Side-chain substitutions in an antibody Fv against a YcfA-like protein

The target, a YcfA-like protein: MGAGFYDKVIEILLLYGCNFERQGKGSHEIWYSPITDRKFPVAVTIESRHTANGIFKQAGIDEKI

The starting Fv: VH: QVQLVQSGAEVKKPGASVKVSCKGSGYDFIRGRIHWVRQAPGQRLEWIGEIAPKLGNPKYNQKFKGRVTLTVDISASTAYMELSSLRSEDTAVYYCARGRFSGGITVDIWGQGTLVTVSS VL: DVVMTQSPLSLPVTPGEPASISCRSSQSFVSRSISSSLNWYLQKPGQSPQLLIYGVSNRFSGVPDRFSGSGSGTDFTLKISRVEAEDVGVYYCMQLTQSPLTFGQGTKVEIK

Backbone model:
């Protein structure tokens, strides 16, 4: 279980077909978005809504929380 | 109650295709990914792929890439798996299952299974 | 692919006794987040798999507290504190951290 907004971010990433790819350095996970066809980092601790929404933007997901 | 109900058993010849349906009820269908898993007689479970209903974009086990197509019909709350160029080693029970994230990844609700028999 | 290896493959048990099933992965799971997603399933004869444990150690809703999961890194364990007759079947571990998602070979638990 992650911290802060992590669980909500993961729920939304999975709804849009994103998937975990591998563990990154530090506390970051590397995810893939089929929308952008790109990989992007996700912190396991997400303390702010702005950080969460930035991750959605990187994934090409048009949602905000 | 949350349910996944699959289409009935199929008997196919080598080289044919099969399309298995998986209808969800009792939950918001777009709120869960659909996984497809098969089990040949006496063998371990084998993941085929998954699809997120909201986007409709599948992810496949490379072993099946080129032969499997996953789709969804959101209005019917139904997912489909089509497997082509069937061989005798594709004889298995095919399951659909709901994947979610709720404090951890679950693949929690499974369909009853669909036996696909491939024989010459 | 991440290879999941279970032991033992066959586990005869007497009702009321404990049982323990090991699952080892070819790659380390280092986080409690999505990257530590290791589930346990029971498949009773003629039935679909049913989820017992998710995220290494979390009991799924309705699963009796005699089932527990533990482990980290590459080594994971499912324990049944007192086996009951209804616990017979094949137990599978499943890793959900990397595509393709993979299962162990299964451990057949039976009464003897």
């Amino acid at each position: 279980m992650g911290a802060g907004f992590y669980d909500k971010v993961i729920e939304i990433l999975l709804l849009y077909g994103c998937n975990f790819e591998r563990q990154g350095k530090g506390s970051h996970e590397i995810w893939y978005s089929p929308i952008t066809d790109r990989k992007f980092p996700v912190a396991v601790t997400i303390e702010s809504r702005h950080t969460a929404n930035g991750i959605f933007k990187q994934a090409g997901i048009d949602e905000k929380i | 109650q949350v349910q996944l109900v699959q289409s009935g058993a199929e008997v196919k010849k080598p080289g044919a295709s099969v399309k298995v349906s998986c209808k969800g009820s009792g939950y918001d269908f777009i709120r869960g990914r659909i996984h497809w898993v098969r089990q040949a007689p006496g063998q371990r479970l084998e993941w085929i792929g998954e699809i997120a209903p909201k986007l409709g974009n599948p992810k496949y086990n490379q072993k099946f890439k080129g032969r499997v197509t996953l789709t969804v019909d959101i209005s019917a709350s139904t997912a489909y798996m089509e497997l082509s160029s069937l061989r005798s080693e594709d004889t298995a029970v095919y399951y659909c299952a709901r994947g979610r994230f709720s404090g951890g990844i679950t693949v929690d609700i499974w369909g009853q299974g669909t036996l696909v028999t491939v024989s010459s | 692919d991440v290879v999941m290896t279970q032991s033992p493959l066959s586990l005869p048990v007497t009702p009321g006794e404990p049982a323990s099933i090991s699952c080892r992965s070819s790659q380390s799971f280092v986080s409690r987040s999505i990257s530590s997603s290791l589930n346990w399933y029971l498949q009773k004869p003629g039935q679909s798999p049913q989820l017992l444990i998710y995220g290494v150690s979390n009991r799924f809703s309705g699963v009796p507290d005699r089932f527990s999961g533990s482990g980290s890194g590459t080594d994971f364990t499912l324990k049944i504190s007192r086996v009951e007759a209804e616990d017979v079947g094949v137990y599978y571990c499943m890793q959900l951290t990397q595509s393709p998602l993979t299962f162990g070979q299964g451990t057949k638990v039976e009464i003897k």

The site includes a helical stretch of the target bearing Y6, D7, I10, E11, L14, L15 and Y16, the strand residues N19, F20, Q23, E29 and W31, and loop residues such as G17, C18, P34, I35 and V44. Binder residues are marked HC (heavy chain) or LC (light chain) and numbered sequentially along each chain; unmarked residues belong to the target. All structures and binding effects described here are computed predictions, and none has been measured. Each variant is made from the best design so far, called the baseline, and compared with it.

HC R31M, in CDR-H1, leaves predicted binding about the same. Arginine only grazes the target helix at E11 and L15, whereas methionine rests against L15. A nonpolar side chain is a natural partner for leucine, but the contact brings no clear advantage, and arginine stays.

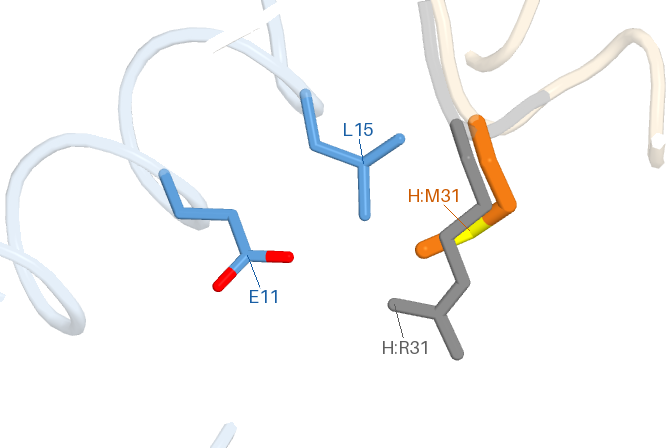
HC R31M is shown near E11 and L15, with the old side chain gray, the new one orange and target residues blue. Only one of the repeated predictions is pictured each time, with dashes for its possible hydrogen bonds; some don't hold up in repeat predictions, and the text doesn't count them.

With HC L55I, in CDR-H2, the modelled interface improves. Leucine lies against Y16, P34 and I35; isoleucine keeps only Y16, while HC R31 now settles onto L15. Isoleucine branches closer to the backbone and may seat the loop differently, although the contacts alone do not explain the gain. This variant becomes the baseline.

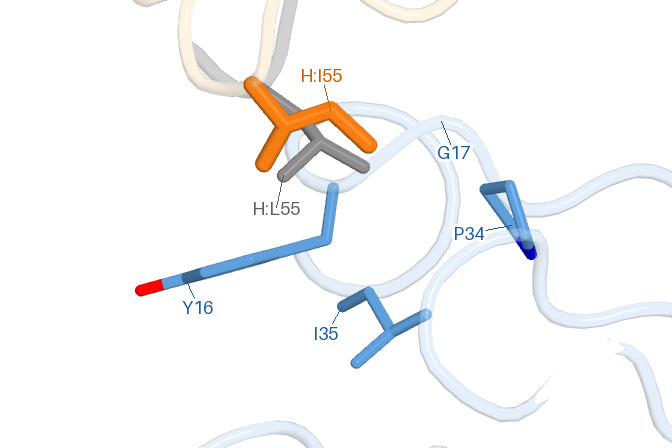
HC L55I is shown with target Y16, G17, P34 and I35.

Next door, HC K54L makes no appreciable difference to the modelled interaction. Lysine and leucine both lean on Y16, which suggests that the hydrocarbon part of lysine supplies this contact and its charge matters little. The baseline keeps lysine.

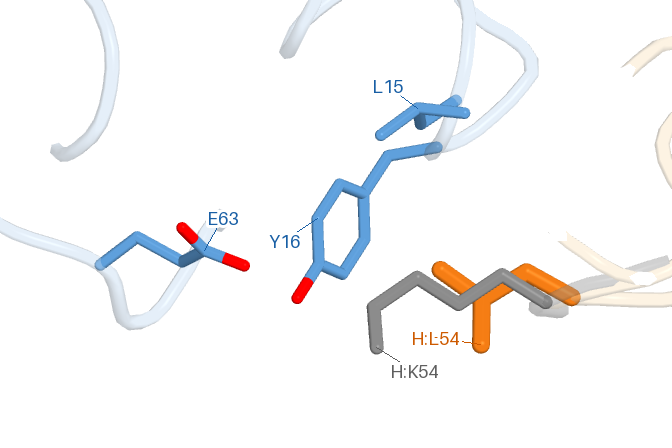
HC K54L is shown with target L15, Y16 and E63.

Combining HC R33K in CDR-H1 with HC G103Q in CDR-H3 is predicted to weaken binding. HC R33 hydrogen-bonds to the backbone of L14 and C18 and lies against L14 and G17. Lysine holds on to L14 alone, and the contact between HC R31 and L15 also disappears. HC 103 just brushes D7 as either residue. Arginine's broad guanidinium group can bridge separate backbone carbonyls more readily than lysine's amine, so the lost bridge is the likelier cause, though the substitutions are not separated. Neither is kept.

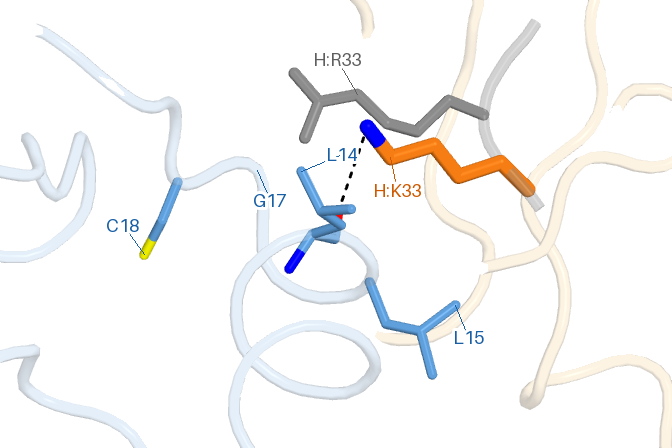
HC R33K is shown with target L14, L15, G17 and C18.

The modelled interface holds level when HC R31Y is paired with LC V30H in CDR-L1. Tyrosine takes over arginine's contact with L15, histidine takes over valine's with Q23, and HC K54 picks up L15. The rings seem to offer these partners little that the old side chains do not, and the baseline stands.

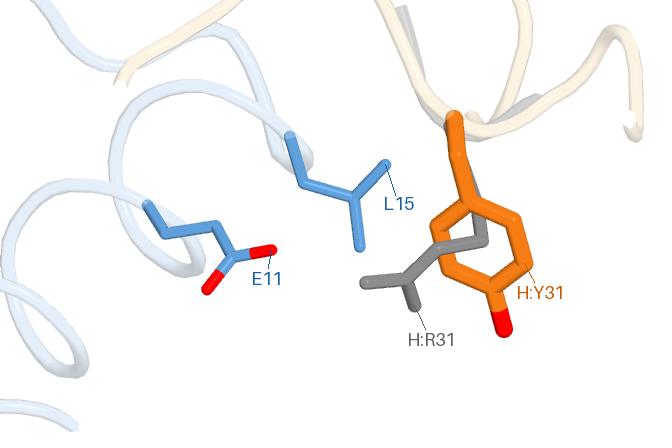
HC R31Y is shown with target E11 and L15.

With HC K54S and LC S35P together, the modelled interface deteriorates sharply. At HC 54, serine trades contact with Y16 for a hydrogen bond to the L15 backbone, and HC I55 gains I35. In CDR-L1, LC S35 sits against F20, but proline leaves that ring and only skims M1. Proline restricts the backbone and lacks an amide hydrogen, so it may distort the loop, although the HC change could share the blame. Both are dropped.

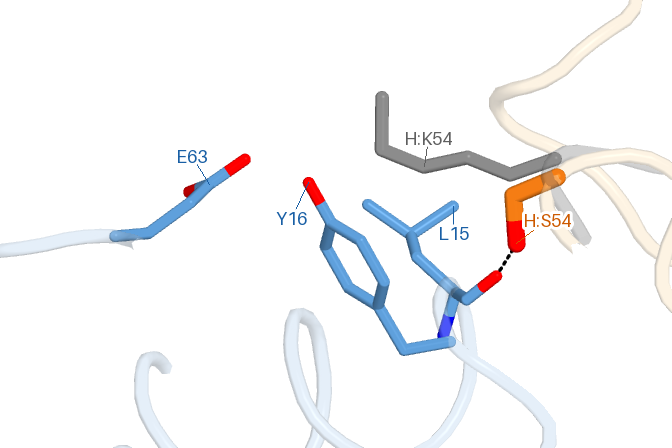
HC K54S is shown with target L15, Y16 and E63.

LC I34M, in CDR-L1, has essentially no effect on predicted binding. Isoleucine contacts W31 in the baseline, and methionine contacts F20 instead. LC S31 gains a hydrogen bond to Q23, while HC R31 loses L15. Exchanging one aromatic partner for another appears to be an even trade, and isoleucine remains.

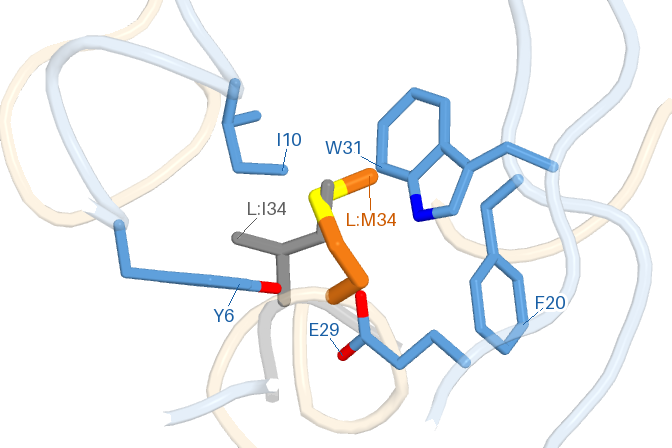
LC I34M is shown with target Y6, I10, F20, E29 and W31.

On its own, LC V30H leaves the modelled interaction much as it was. Valine and histidine both rest on Q23. This agrees with the earlier pairing with HC R31Y and suggests that the contact is undemanding about shape and polarity. The substitution is not carried forward.

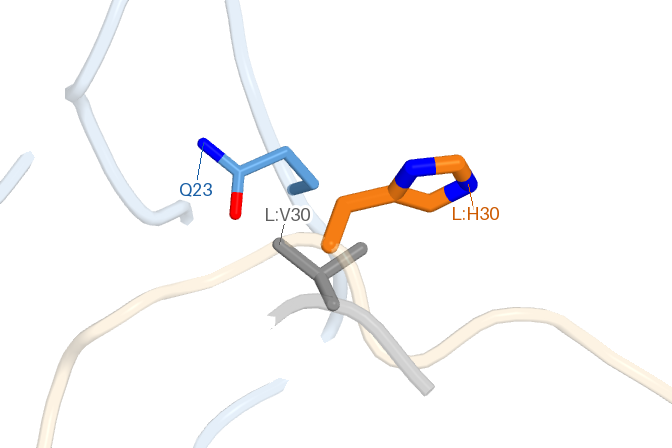
LC V30H is shown beside target Q23.

HC R31Q together with LC S33Y is predicted to strengthen binding. Glutamine makes only slight contact with L15, where arginine sat closely, and HC K54 now reaches that leucine. In CDR-L1, serine and tyrosine both contact Y6, but tyrosine offers a much broader surface to an aromatic neighbour. That is a plausible source of the gain, given how tolerant HC 31 has seemed, but neither substitution is tested alone. Both enter the baseline.

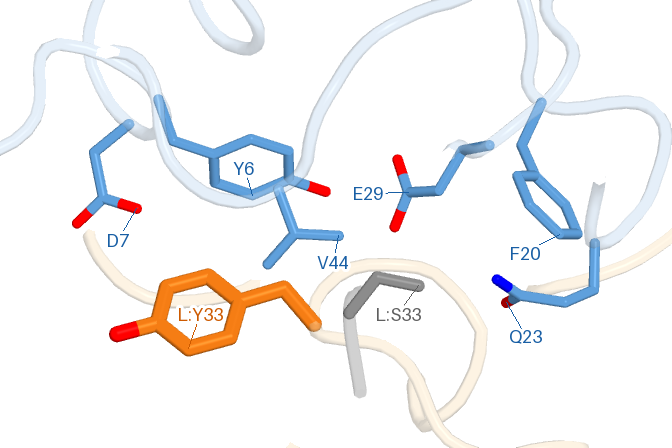
LC S33Y is shown with target Y6, D7, F20, Q23, E29 and V44.

When HC R33Y is combined with LC I34G, the modelled interaction gets far weaker. The variant cannot be placed reliably on the target, so its contacts are unknown. In the baseline, HC R33 bonds to the L14 and C18 backbone, and LC I34 covers F20 and W31. Tyrosine cannot reproduce arginine's hydrogen-bond donors, and glycine has no side chain to lay against the rings, so both chains may lose a foothold at once. The pair is discarded.

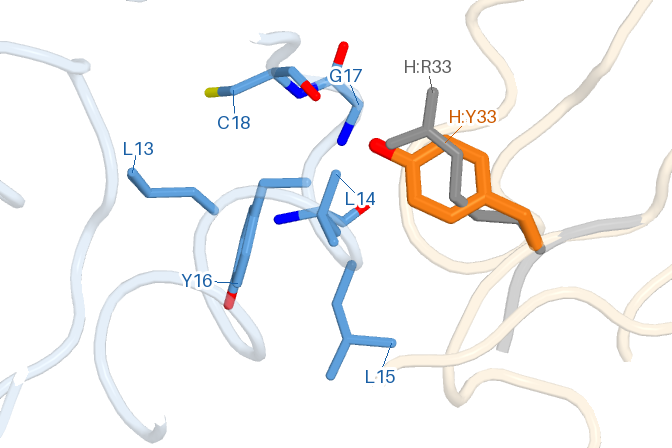
HC R33Y is shown with target L13 through C18, the variant laid onto the earlier design's pose.

The modelled interface deteriorates with HC R33L plus HC I55F. Leucine touches L15, Y16 and G17, but its side chain cannot make arginine's hydrogen bonds. Phenylalanine keeps Y16 and extends to I35 and I61. The binder shifts: HC Q31 hydrogen-bonds to Y16, HC A52 meets the same residue, and HC K54 leaves L15 and forms a salt bridge with D62. Meanwhile HC F101 loses D7 and I10. The new contacts apparently fail to repay the loosened hold on the helix and the backbone just beyond it, and the baseline is retained.

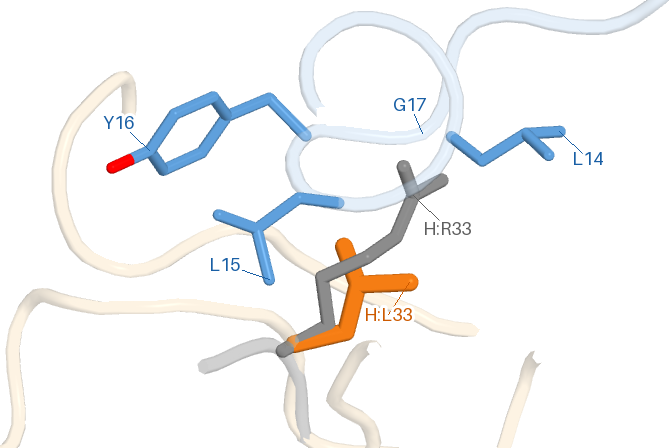
HC R33L is shown with target L14 through G17, the old binder laid onto the new pose.

With LC I34R and the CDR-L3 substitution LC T97F, the modelled interaction gets stronger. Arginine keeps isoleucine's contact with F20 but gives up W31, and phenylalanine touches F20 more lightly than threonine does. The gains appear at neighbouring positions: LC R32 now lies against Y6 and forms a salt bridge with D7, while LC Y33 moves from Y6 to I10. The benefit may therefore come from a rearranged CDR-L1, though it cannot be assigned to either substitution. Both are carried forward.

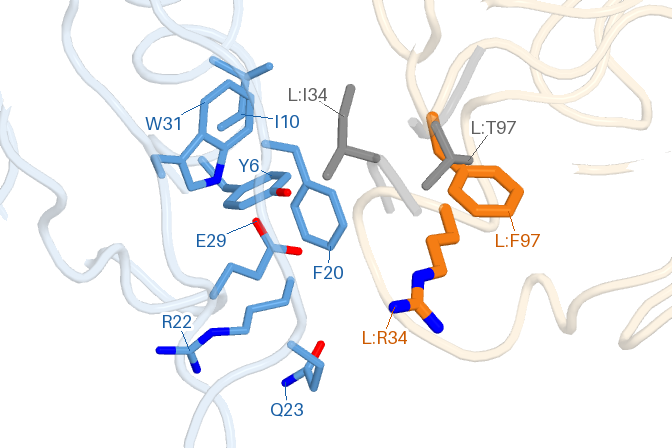
LC I34R and LC T97F are shown with target Y6, I10, F20, R22, Q23, E29 and W31.

LC R32N is predicted to weaken binding. Arginine lies along Y6 and V44 and pairs its positive charge with D7. The shorter, neutral asparagine makes only glancing contact with Q23, G26, S27, E29 and V44. This single substitution shows that the position matters in the model, probably through both reach and charge. Arginine stays.

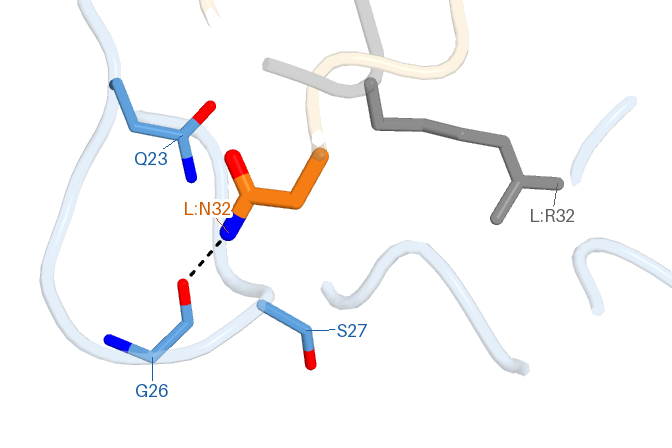
LC R32N is shown with target Q23, G26 and S27, the old binder laid onto the new pose.

Pairing HC F101N with LC F97I makes the modelled interface deteriorate severely. From CDR-H3, HC F101 spreads across D7, I10, E11 and L14, which line one face of the target helix. Asparagine retains only L14. At LC 97, either side chain merely brushes F20. The contacts point to the loss of the large HC ring as the main cause, without excluding a contribution from the LC. Neither substitution is adopted.

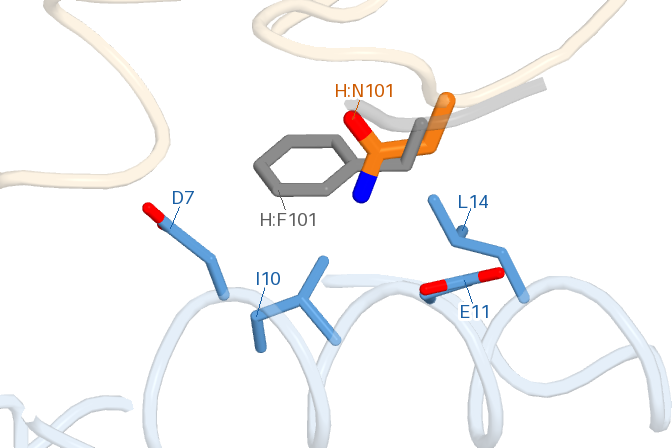
HC F101N is shown with target D7, I10, E11 and L14.

LC S31G, in CDR-L1, improves the modelled interface. Serine and glycine alike scarcely reach Q23, but LC F97 now sits closely against F20. Glycine permits backbone angles that other residues disfavor, so it may help the LC loops settle, an indirect effect that the contacts suggest without proving. The variant becomes the baseline.

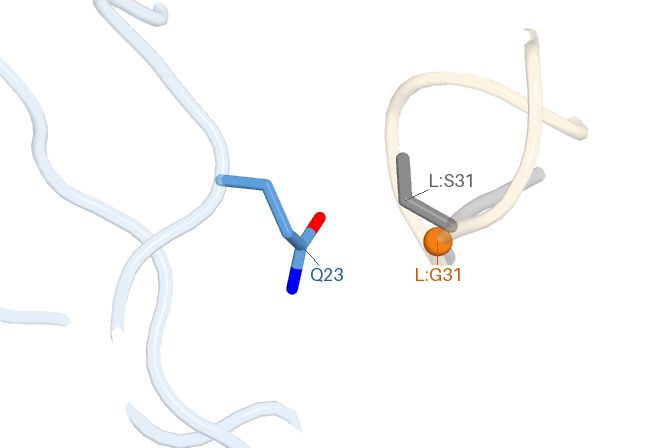
LC S31G is shown beside target Q23.

LC Y33S with LC R34I, which restores the starting residues at both positions, is predicted to weaken binding greatly. In the baseline, LC Y33 nestles among I10, F20 and W31, with a backbone hydrogen bond to E29; serine contacts only Y6. Isoleucine keeps arginine's F20 contact and adds E29, W31 and a backbone hydrogen bond to Y6. However, LC R32 loses both Y6 and its salt bridge with D7. These loop residues seem to work as a unit, so extra contacts at one need not offset losses at its neighbours. The baseline is unchanged.

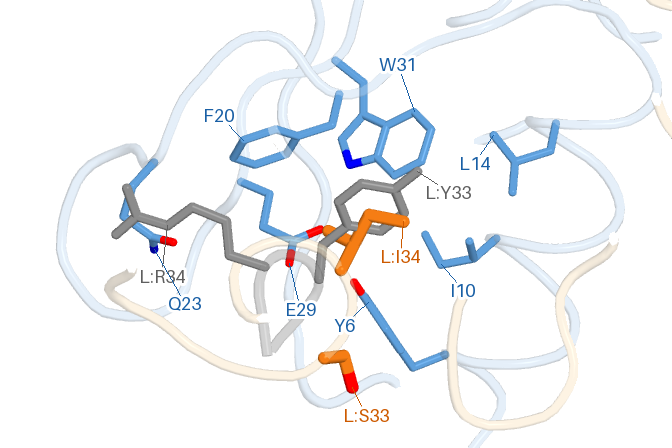
LC Y33S and LC R34I are shown with target Y6, I10, L14, F20, Q23, E29 and W31.

The modelled interaction gets weaker with LC R34G. Arginine rests on F20, whereas glycine has no persistent contact with the target. LC V30 gains Q23, evidently too little to compensate. Uncovering the F20 ring is a likely cost, and extra loop flexibility may add to it. Arginine is kept.

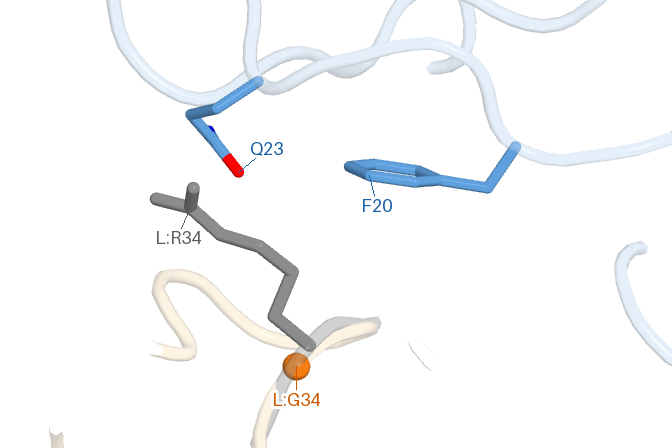
LC R34G is shown with target F20 and Q23.

The best design overall is the baseline established by LC S31G. It carries HC R31Q and HC L55I along with LC S31G, LC S33Y, LC I34R and LC T97F. Its predicted binding is far stronger than that of the starting Fv, and its interface is modelled with confidence.

Its sequence: VH: QVQLVQSGAEVKKPGASVKVSCKGSGYDFIQGRIHWVRQAPGQRLEWIGEIAPKIGNPKYNQKFKGRVTLTVDISASTAYMELSSLRSEDTAVYYCARGRFSGGITVDIWGQGTLVTVSS VL: DVVMTQSPLSLPVTPGEPASISCRSSQSFVGRYRSSSLNWYLQKPGQSPQLLIYGVSNRFSGVPDRFSGSGSGTDFTLKISRVEAEDVGVYYCMQLFQSPLTFGQGTKVEIK

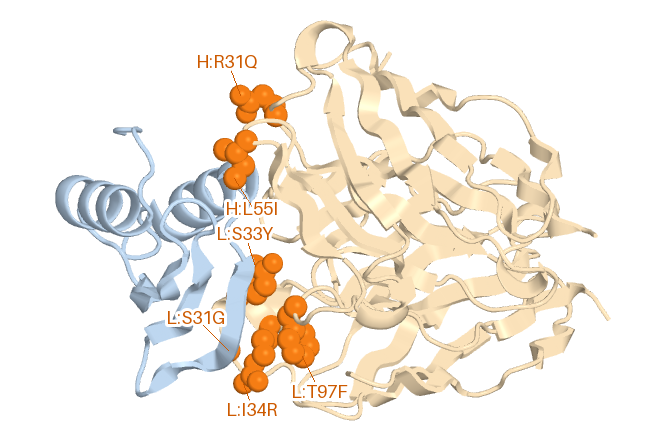
The whole final complex is shown with the target pale blue, the binder pale orange and the side chains that differ from the start as orange spheres.

On the HC side, the predictions favor arginine at HC 33, donating hydrogen bonds to the backbone of L14 and C18, and a broad hydrophobic ring at HC 101, spanning the helix from D7 to L14. Every variant that replaces either fares worse, although each also carries another substitution. Beside Y16, isoleucine is preferred to leucine at HC 55. HC N57 against P34 and HC K59 hydrogen-bonded to N19 complete this side, but their alternatives are untested.

On the LC side, the predictions favor a cooperative CDR-L1: glycine at LC 31, a long cationic side chain at LC 32 to reach Y6, D7 and V44, an aromatic ring at LC 33 among I10, F20 and W31, and a substantial side chain at LC 34 against F20. The best combination tried puts arginine there, with LC F97 also meeting F20.

HC 31 and LC 30 appear tolerant, and HC 54 accepts leucine. The predictions argue against shortening LC R32 or removing the side chain at LC 34 and, on the evidence of paired substitutions, against small polar residues at HC 101 or LC 33 and proline at LC 35. They also disfavor gaining peripheral contacts at the expense of the backbone hydrogen bonds and the hold on the helix.